Editing a Minibinder Against a DUF1905 Protein

The target is a DUF1905 domain-containing protein from Bacteroidota. Its sequence, which may represent one domain of the protein, is: MTDILLIDAVLPVQKFEGKGGWTYVALPTVAQNPRNPFGWLQVKGSIDSYQLSRYKLMPMGNGHLFLPLKAELRKQIKKQVGDSVHVQLFLDESPFSIPFEFTECLALDSFAEKVFYNLNESQQETFIKWIFSAKNEDIRVERMAQTLKDLTNGLGKPSR

The site combines exposed hydrophobic side chains, a glycine-rich loop and several basic residues. The starting design is a 92-residue minibinder with the sequence: MKKFSFLSKEQIEDLEKLLDEFMEMFEEMKEDSKETSEEDLYKFFKMVFGEGFVKIVSSSSGVSSSSLSSDLEELFEYYFKRFLKWVKRIRQ

The two are predicted to dock like this:
Amino acid sequence: MTDILLIDAVLPVQKFEGKGGWTYVALPTVAQNPRNPFGWLQVKGSIDSYQLSRYKLMPMGNGHLFLPLKAELRKQIKKQVGDSVHVQLFLDESPFSIPFEFTECLALDSFAEKVFYNLNESQQETFIKWIFSAKNEDIRVERMAQTLKDLTNGLGKPSR
Amino acid sequence: MKKFSFLSKEQIEDLEKLLDEFMEMFEEMKEDSKETSEEDLYKFFKMVFGEGFVKIVSSSSGVSSSSLSSDLEELFEYYFKRFLKWVKRIRQ
Repeated sequence: MTDILLIDAVLPVQKFEGKGGWTYVALPTVAQNPRNPFGWLQVKGSIDSYQLSRYKLMPMGNGHLFLPLKAELRKQIKKQVGDSVHVQLFLDESPFSIPFEFTECLALDSFAEKVFYNLNESQQETFIKWIFSAKNEDIRVERMAQTLKDLTNGLGKPSR
Repeated sequence: MKKFSFLSKEQIEDLEKLLDEFMEMFEEMKEDSKETSEEDLYKFFKMVFGEGFVKIVSSSSGVSSSSLSSDLEELFEYYFKRFLKWVKRIRQ
């Protein structure tokens, strides 16, 4: 099985104009997905030593895509605006997975469980990311409980 | 819910999905933009969200005339105000 290579290049780190603009790498040779009406593209691969999976490339407003560089990523590779980075990206078609801890939680509330599985993948992933971004177990449990409430109230995303 | 009647139900649903995806992206990047001004938020929103917005509203083809330009601006501002309200909430 061979991954679909999108780009393998050394590219400059840039920053969008304006105060508080995001740091990014422009990807002018990577085509937007014509089957995705929003132009987003999910990728995996690397930027220097930093590994990427299920990472979204964003539209730039000119038909091209960019790779946003989160602060954590920049700290890891120790790069800033004006530096060059080696970017190797492949198409990533992997689906998200629901952690077992949460499926056990859902099994305790059949109504909330039914609502959750009727959500689309993006909505499900938004809840999961929120819950499991907390590294403290007590906070995760609290977020799972809040999620059951949100689902019962008909919300398709965390109320927070 | 008062939606603009010149859009199909599918177009409205696509715009809601676009906003949700943009908000998710912004939340993942919010630490990089500690105190981004409302003006800079609008510039970024227009750049990223605006591309998808134009694609979605243009899909009905027969409504690309200038007679709807003020309605589309009002619709765009409606989505920006919702984004901004959400940003203010997550900054609390």

The binder's first helix lays Leu18 against target Phe38, and Met25, Phe26 and Met29 against target Trp22, while its acidic residues pair with target Lys70, Lys129, Lys157 and Arg160. A loop containing Ser33 leads to the second helix, where Phe44, Met47 and Val48 cover target Phe16, Trp22, Met60 and Phe66. All structures and binding outcomes here are computed, and none has been measured. Each trial edits the best design so far, called the incumbent, and is compared with it.

Trial 1 makes the edit Phe49→Met, and the variant is predicted to bind the target better. Neither side chain at this second-helix position keeps in touch with the target, and binder Glu51 loses a hydrogen bond to the backbone of target Gly61, so the contacts do not explain the gain. Flexible methionine may let the helix settle differently. Met49 is carried forward.

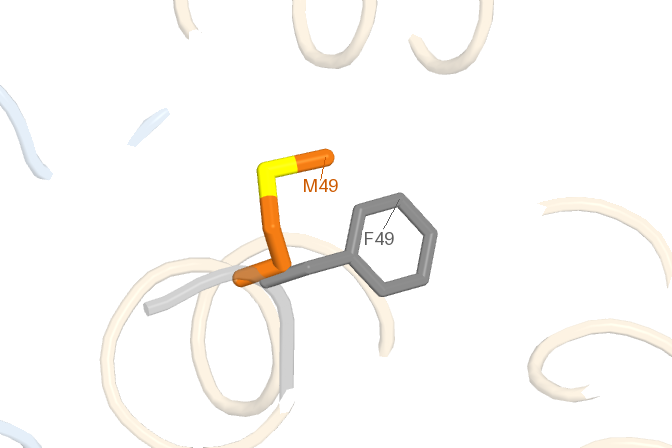
Phe49→Met, with no target residue near enough to draw; close-ups show the old side chain in gray, the new in orange and target residues in blue. These views use one predicted model apiece and draw its polar contacts as dashes; the text follows the consensus of the predictions, so the two can differ.

In trial 2, the interaction made by the Glu24→Gln variant keeps the incumbent's predicted strength. In the first helix, Glu24 forms a salt bridge with target Lys129, whereas neutral glutamine only grazes Ser122, Glu125 and Lys129. The ion pair seems dispensable, perhaps because exposed charges are already well solvated. The incumbent stays.

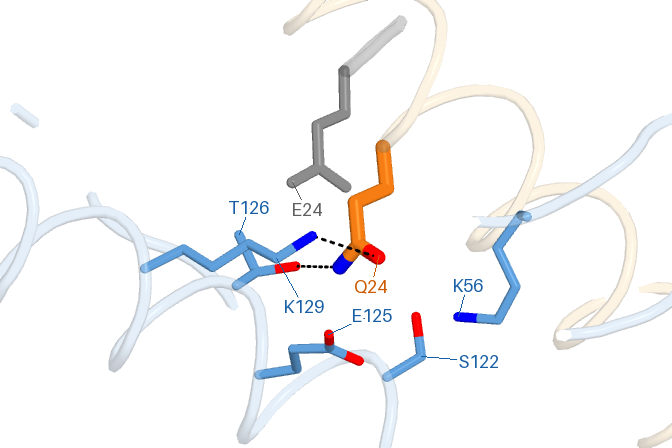
Glu24→Gln beside target Ser122, Glu125, Thr126 and Lys129.

Trial 3 pairs the loop edits Ser33→Leu and Thr36→Ser, which compromise predicted affinity. Ser33 hydrogen-bonds to target Trp22 and the backbone of Gly20; leucine, lacking a hydroxyl, simply rests against Gly21 and Trp22. Ser36 preserves threonine's bond to Gly20, while binder Phe26 loses contact with Trp22. Leucine is the likelier culprit, but this trial cannot separate the edits. Both are dropped.

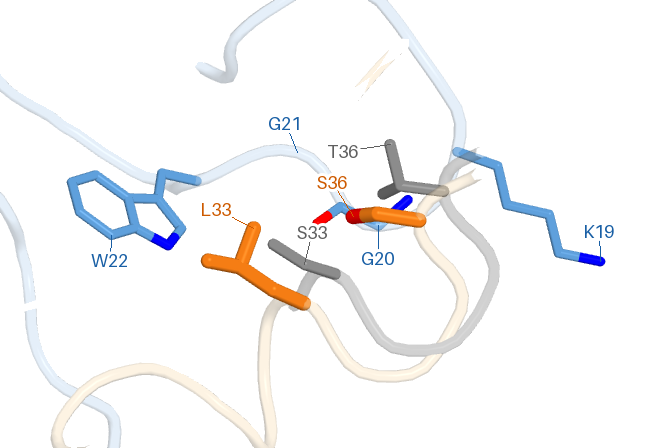
Ser33→Leu and Thr36→Ser with target Lys19, Gly20, Gly21 and Trp22.

In trial 4, grafting Asp40→Glu onto the incumbent leaves its modelled grip about the same. Both side chains reach from the second helix to target Gly18, and the longer glutamate adds a hydrogen bond to the backbone of Lys19. That bond brings no evident advantage here, and the edit is set aside.

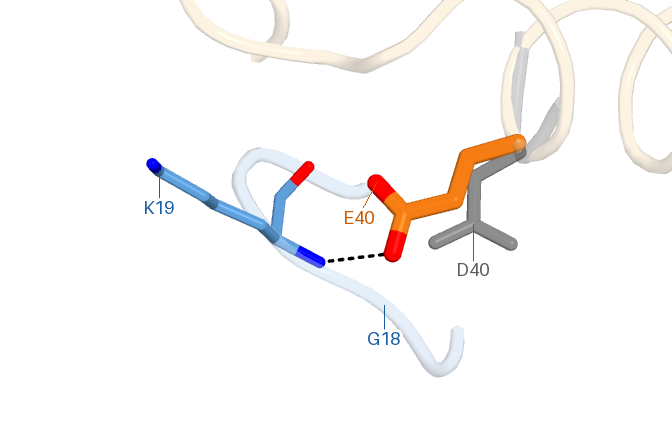
Asp40→Glu next to target Gly18 and Lys19.

In trial 5, Lys55→Asn makes the binder superior to the incumbent in predicted binding. Both residues lie against target Pro37 from the second helix, and the contact changes occur elsewhere. Binder Glu28 and Lys30 engage target Ala71, and the Met29 backbone bonds to Arg74, while Asp32 loses its salt bridge to Arg74 and Ser33 its hydrogen bonds. The shorter, neutral side chain may allow the binder to seat differently. Asn55 joins Met49 in the incumbent.

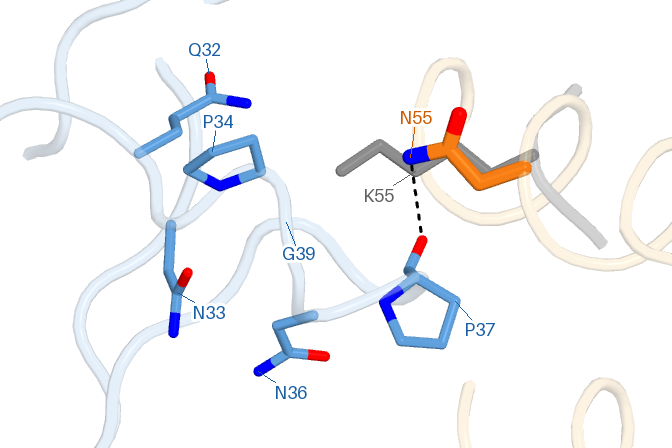
Lys55→Asn near target Gln32, Asn36 and Pro37.

Trial 6 combines Phe26→Ile and Val48→Trp, which are predicted to weaken binding. Ile26 still meets target Trp22. Val48 fits against target Met58 and Phe66, whereas the much larger tryptophan keeps Met58 and trades Phe66 for Trp40 and Lys56. Binder Phe22 and Met25 lose hydrophobic contacts too. Crowding is plausible, although neither edit is isolated, and both are discarded.

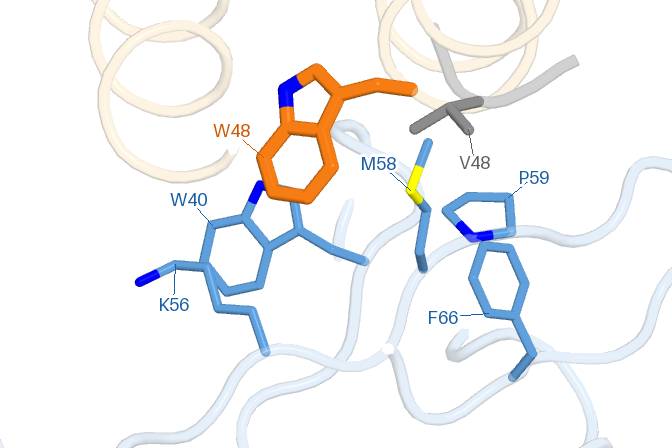
Val48→Trp among target Trp40, Lys56, Met58 and Phe66.

Trial 7 introduces Asp32→Glu, and the variant is expected to bind about as well as the incumbent. The loop aspartate only brushes target Gly20. Glutamate forms salt bridges with Lys15 and Arg74, hydrogen-bonds to Thr23 and touches Trp22. However, binder Glu28 loses its links to target Lys70 and Ala71, and Met29 its bond to Arg74. Gains and losses may cancel, and Asp32 remains.

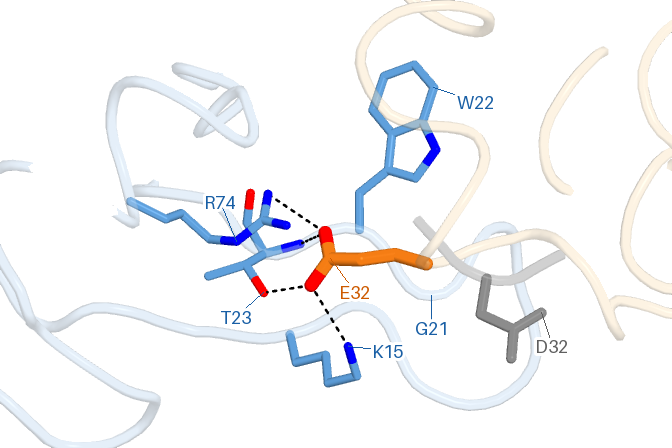
Asp32→Glu with target Lys15, Trp22, Thr23 and Arg74, the old binder superimposed on the new pose.

In trial 8, the variant carrying both Glu24→Gln and Asp40→Glu gains predicted strength over the incumbent. Gln24 exchanges the salt bridge to target Lys129 for a hydrogen bond to its backbone, and binder Glu21 takes up the ion pair. Asp40 has no lasting contact in this incumbent, but Glu40 reaches target Gly18 and Lys19 and bonds to the Lys19 backbone. Each edit was neutral alone before Asn55 arrived, so the gain may depend on their pairing or on the new background. Both are carried forward.

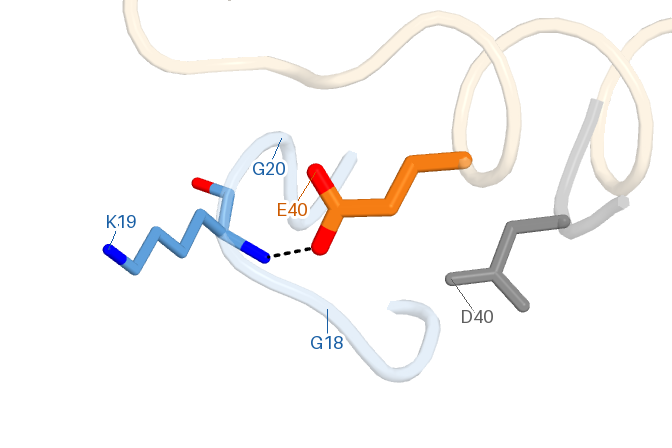
Asp40→Glu alongside target Gly18, Lys19 and Gly20.

Trial 9 applies Thr36→Ala and Phe44→Gln, which together spare predicted affinity. Thr36 touches target Gly20 and Trp22, while alanine scarcely reaches that loop. Phe44 sits among the target's aromatic Phe16, Trp22 and Phe66, of which glutamine retains only Trp22. Binder Phe22 and Met25 regain contact with Trp22, which might compensate. The incumbent is unchanged.

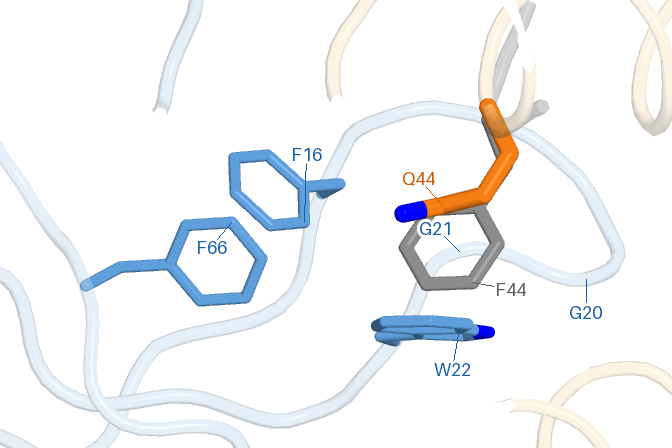
Phe44→Gln with target Phe16, Trp22 and Phe66.

In trial 10, adding Ser33→Leu and Phe44→Gln greatly loosens the modelled grip. Ser33 has no persistent contact in this incumbent, whereas leucine presses against target Gly21 and Trp22. Gln44 hydrogen-bonds to Trp22 and the Gly20 backbone but gives up Phe16 and Phe66. The binder moves on the target, and its Glu21 loses the salt bridge to Lys129. The new contacts apparently cannot make up for these changes, and neither edit is kept.

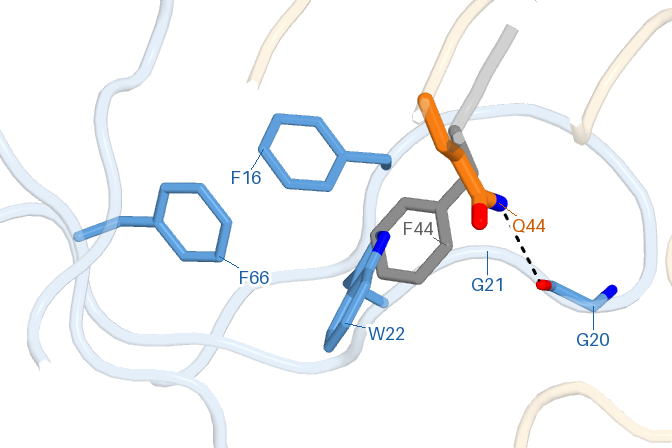
Phe44→Gln near target Phe16, Gly20, Trp22 and Phe66.

In trial 11, Leu18→Gln with Ser33→Leu leaves the binder inferior to the incumbent in predicted binding. Leu18, in the first helix, touches target Phe38 and Trp40, while glutamine keeps only Phe38. Leu33 again lies against Gly21 and Trp22. The binder repositions, and its Asp14 and Lys17 come away from Phe38. Either edit could contribute, and both are dropped.

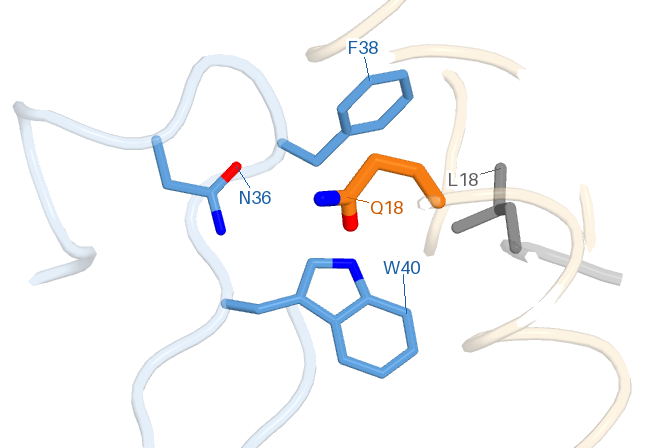
Leu18→Gln beside target Asn36, Phe38 and Trp40.

Trial 12 tests Phe44→Gln alone, and it is predicted to weaken binding. Glutamine touches and hydrogen-bonds to target Trp22 but again abandons Phe16 and Phe66. A polar amide is probably a poor replacement for a ring in this aromatic cluster. Binder Phe22 and Met25 return to Trp22 here as well, so the contacts do not explain why the same edit was tolerated alongside Ala36 in trial 9. Phe44 stays.

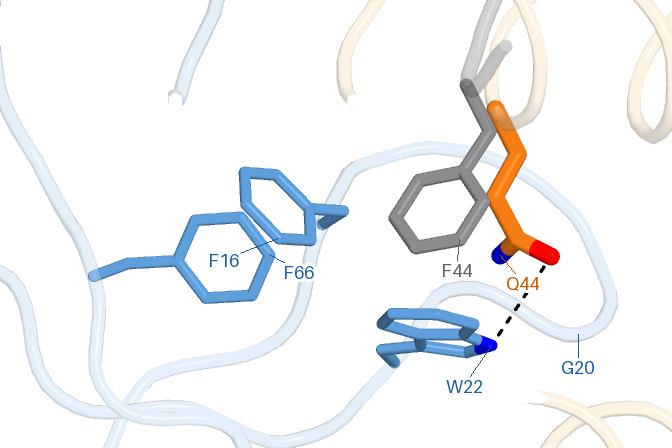
Phe44→Gln with target Phe16, Gly20, Trp22 and Phe66.

Trial 13 trims two side chains with Met25→Ala and Ile56→Val, and the variant is predicted to bind about the same. Met25 covers target Met58 and Pro68, whereas alanine makes only glancing contacts. Val56 preserves isoleucine's contact with target Phe38 and adds Pro37. Binder Phe22 now meets Trp22 and Trp40, perhaps offsetting the lost methionine. The incumbent is retained.

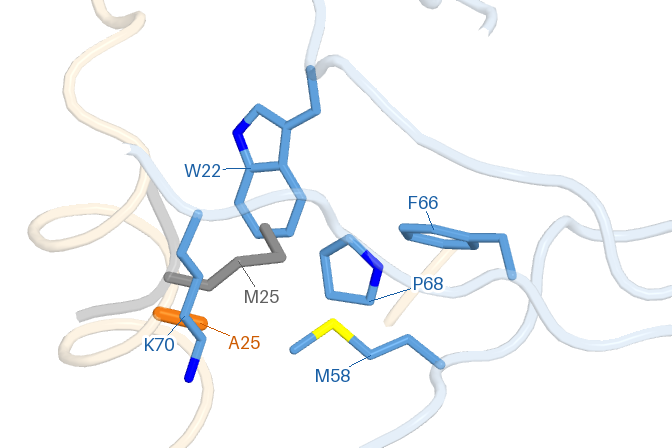
Met25→Ala facing target Trp22, Met58, Phe66, Pro68 and Lys70.

In trial 14, the Leu18→Gln variant maintains the incumbent's computed binding strength. Glutamine lies against both target Phe38 and Trp40, as leucine does. The binder shifts, and its Lys17 leaves those rings for a salt bridge with target Glu121. Position 18 thus appears to tolerate a polar residue of similar size, which points toward Leu33 as the cause of the loss in trial 11. Leu18 remains.

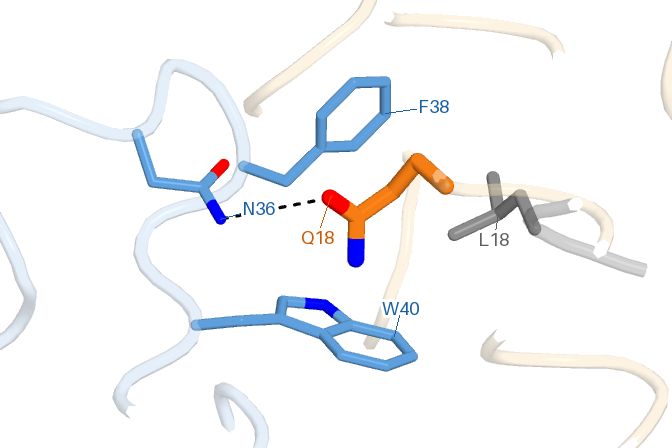
Leu18→Gln with target Asn36, Phe38 and Trp40.

In trial 15, Lys46→Ser has no appreciable effect on predicted affinity. Neither residue at this second-helix position holds a contact with the target, consistent with a site indifferent to the loss of length and charge. The edit is not adopted.

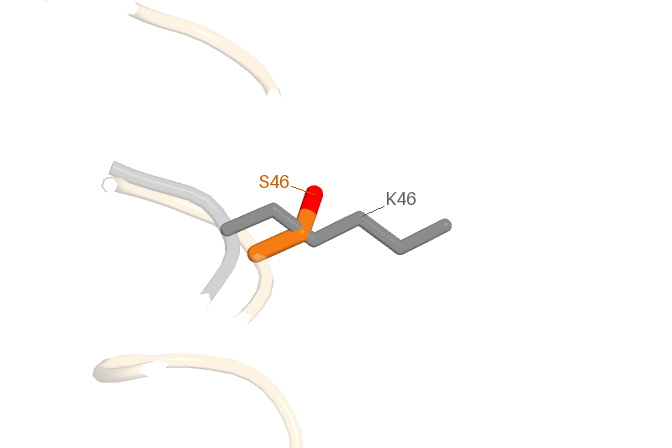
Lys46→Ser, with no target residue close enough to draw.

In trial 16, placing Ser33→Leu alone on the incumbent sharply loosens its predicted hold. Leucine gains contact with target Trp22, but the binder is displaced, its Phe26 leaves Trp22 and its Glu21 loses Lys129. Because Ser33 makes no lasting contact in this incumbent, lost serine hydrogen bonds cannot be the whole explanation. More likely, leucine's bulk disturbs how the loop sits beside Trp22. Ser33 stays.

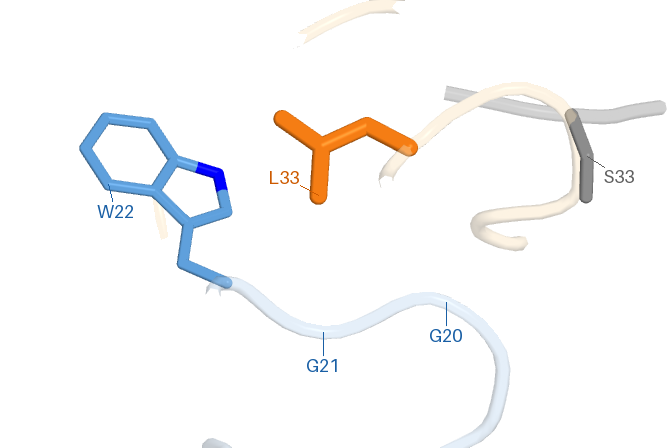
Ser33→Leu by target Gly20, Gly21 and Trp22, with the old binder overlaid on the new pose.

In trial 17, Ser33→Leu with Glu35→Asp makes the binder far inferior to the incumbent in predicted binding. Leu33 again meets target Trp22, while loop position 35 only skims the target, at Lys19 before the edit and Gly20 after. The binder moves, and its Lys17 and Leu18 lose target Trp40. Leu33 alone suffices for a large loss, and Asp35 offers no rescue. Both edits are discarded.

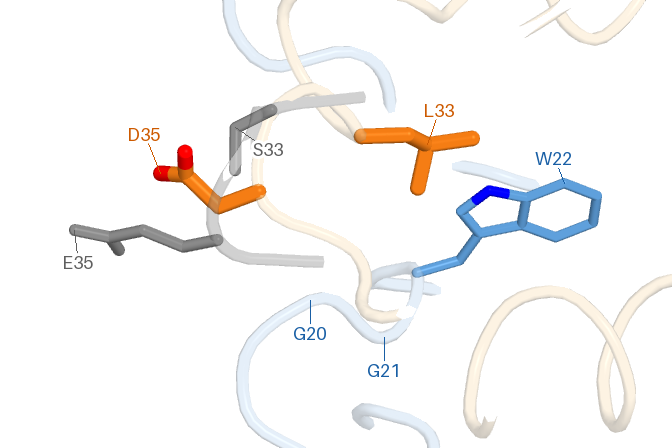
Ser33→Leu and Glu35→Asp near target Gly20, Gly21 and Trp22, with the old binder overlaid on the new pose.

The best design overall is the incumbent from trial 8, carrying Glu24→Gln, Asp40→Glu, Phe49→Met and Lys55→Asn. It is predicted to bind far better than the starting design, and its interface is modelled with confidence. Its sequence is: MKKFSFLSKEQIEDLEKLLDEFMQMFEEMKEDSKETSEEELYKFFKMVMGEGFVNIVSSSSGVSSSSLSSDLEELFEYYFKRFLKWVKRIRQ

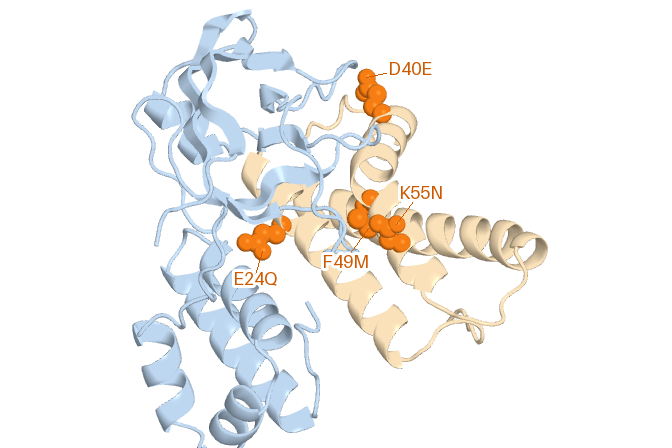
The final complex, with the target in pale blue, the binder in pale orange and side chains that differ from the start as orange spheres.

For this target, the predictions favor a hydrophobic center with a polar rim. An aromatic ring at binder position 44 suits target Phe16, Trp22 and Phe66, supported by nonpolar Phe26, Met29, Met47 and Val48. Binder positions 18 and 56 cover target Phe38 and appear more tolerant. At the rim, the favored combination is Gln24 and Glu40, which bond to the backbones of target Lys129 and Lys19, with Asn55 beside Pro37. The acidic binder residues Glu21, Glu28 and Glu31 meet target Lys129, Lys70, and Lys15 and Arg74, respectively. Methionine is favored over phenylalanine at position 49 despite making no direct contact.

The predictions argue most firmly for keeping a small serine at position 33 and avoiding leucine, since every variant containing Leu33 fares worse. They also generally disfavor glutamine at 44, and disfavor Trp48 in combination with Ile26. Added contacts are worth pursuing only when the rest of the binder stays well seated.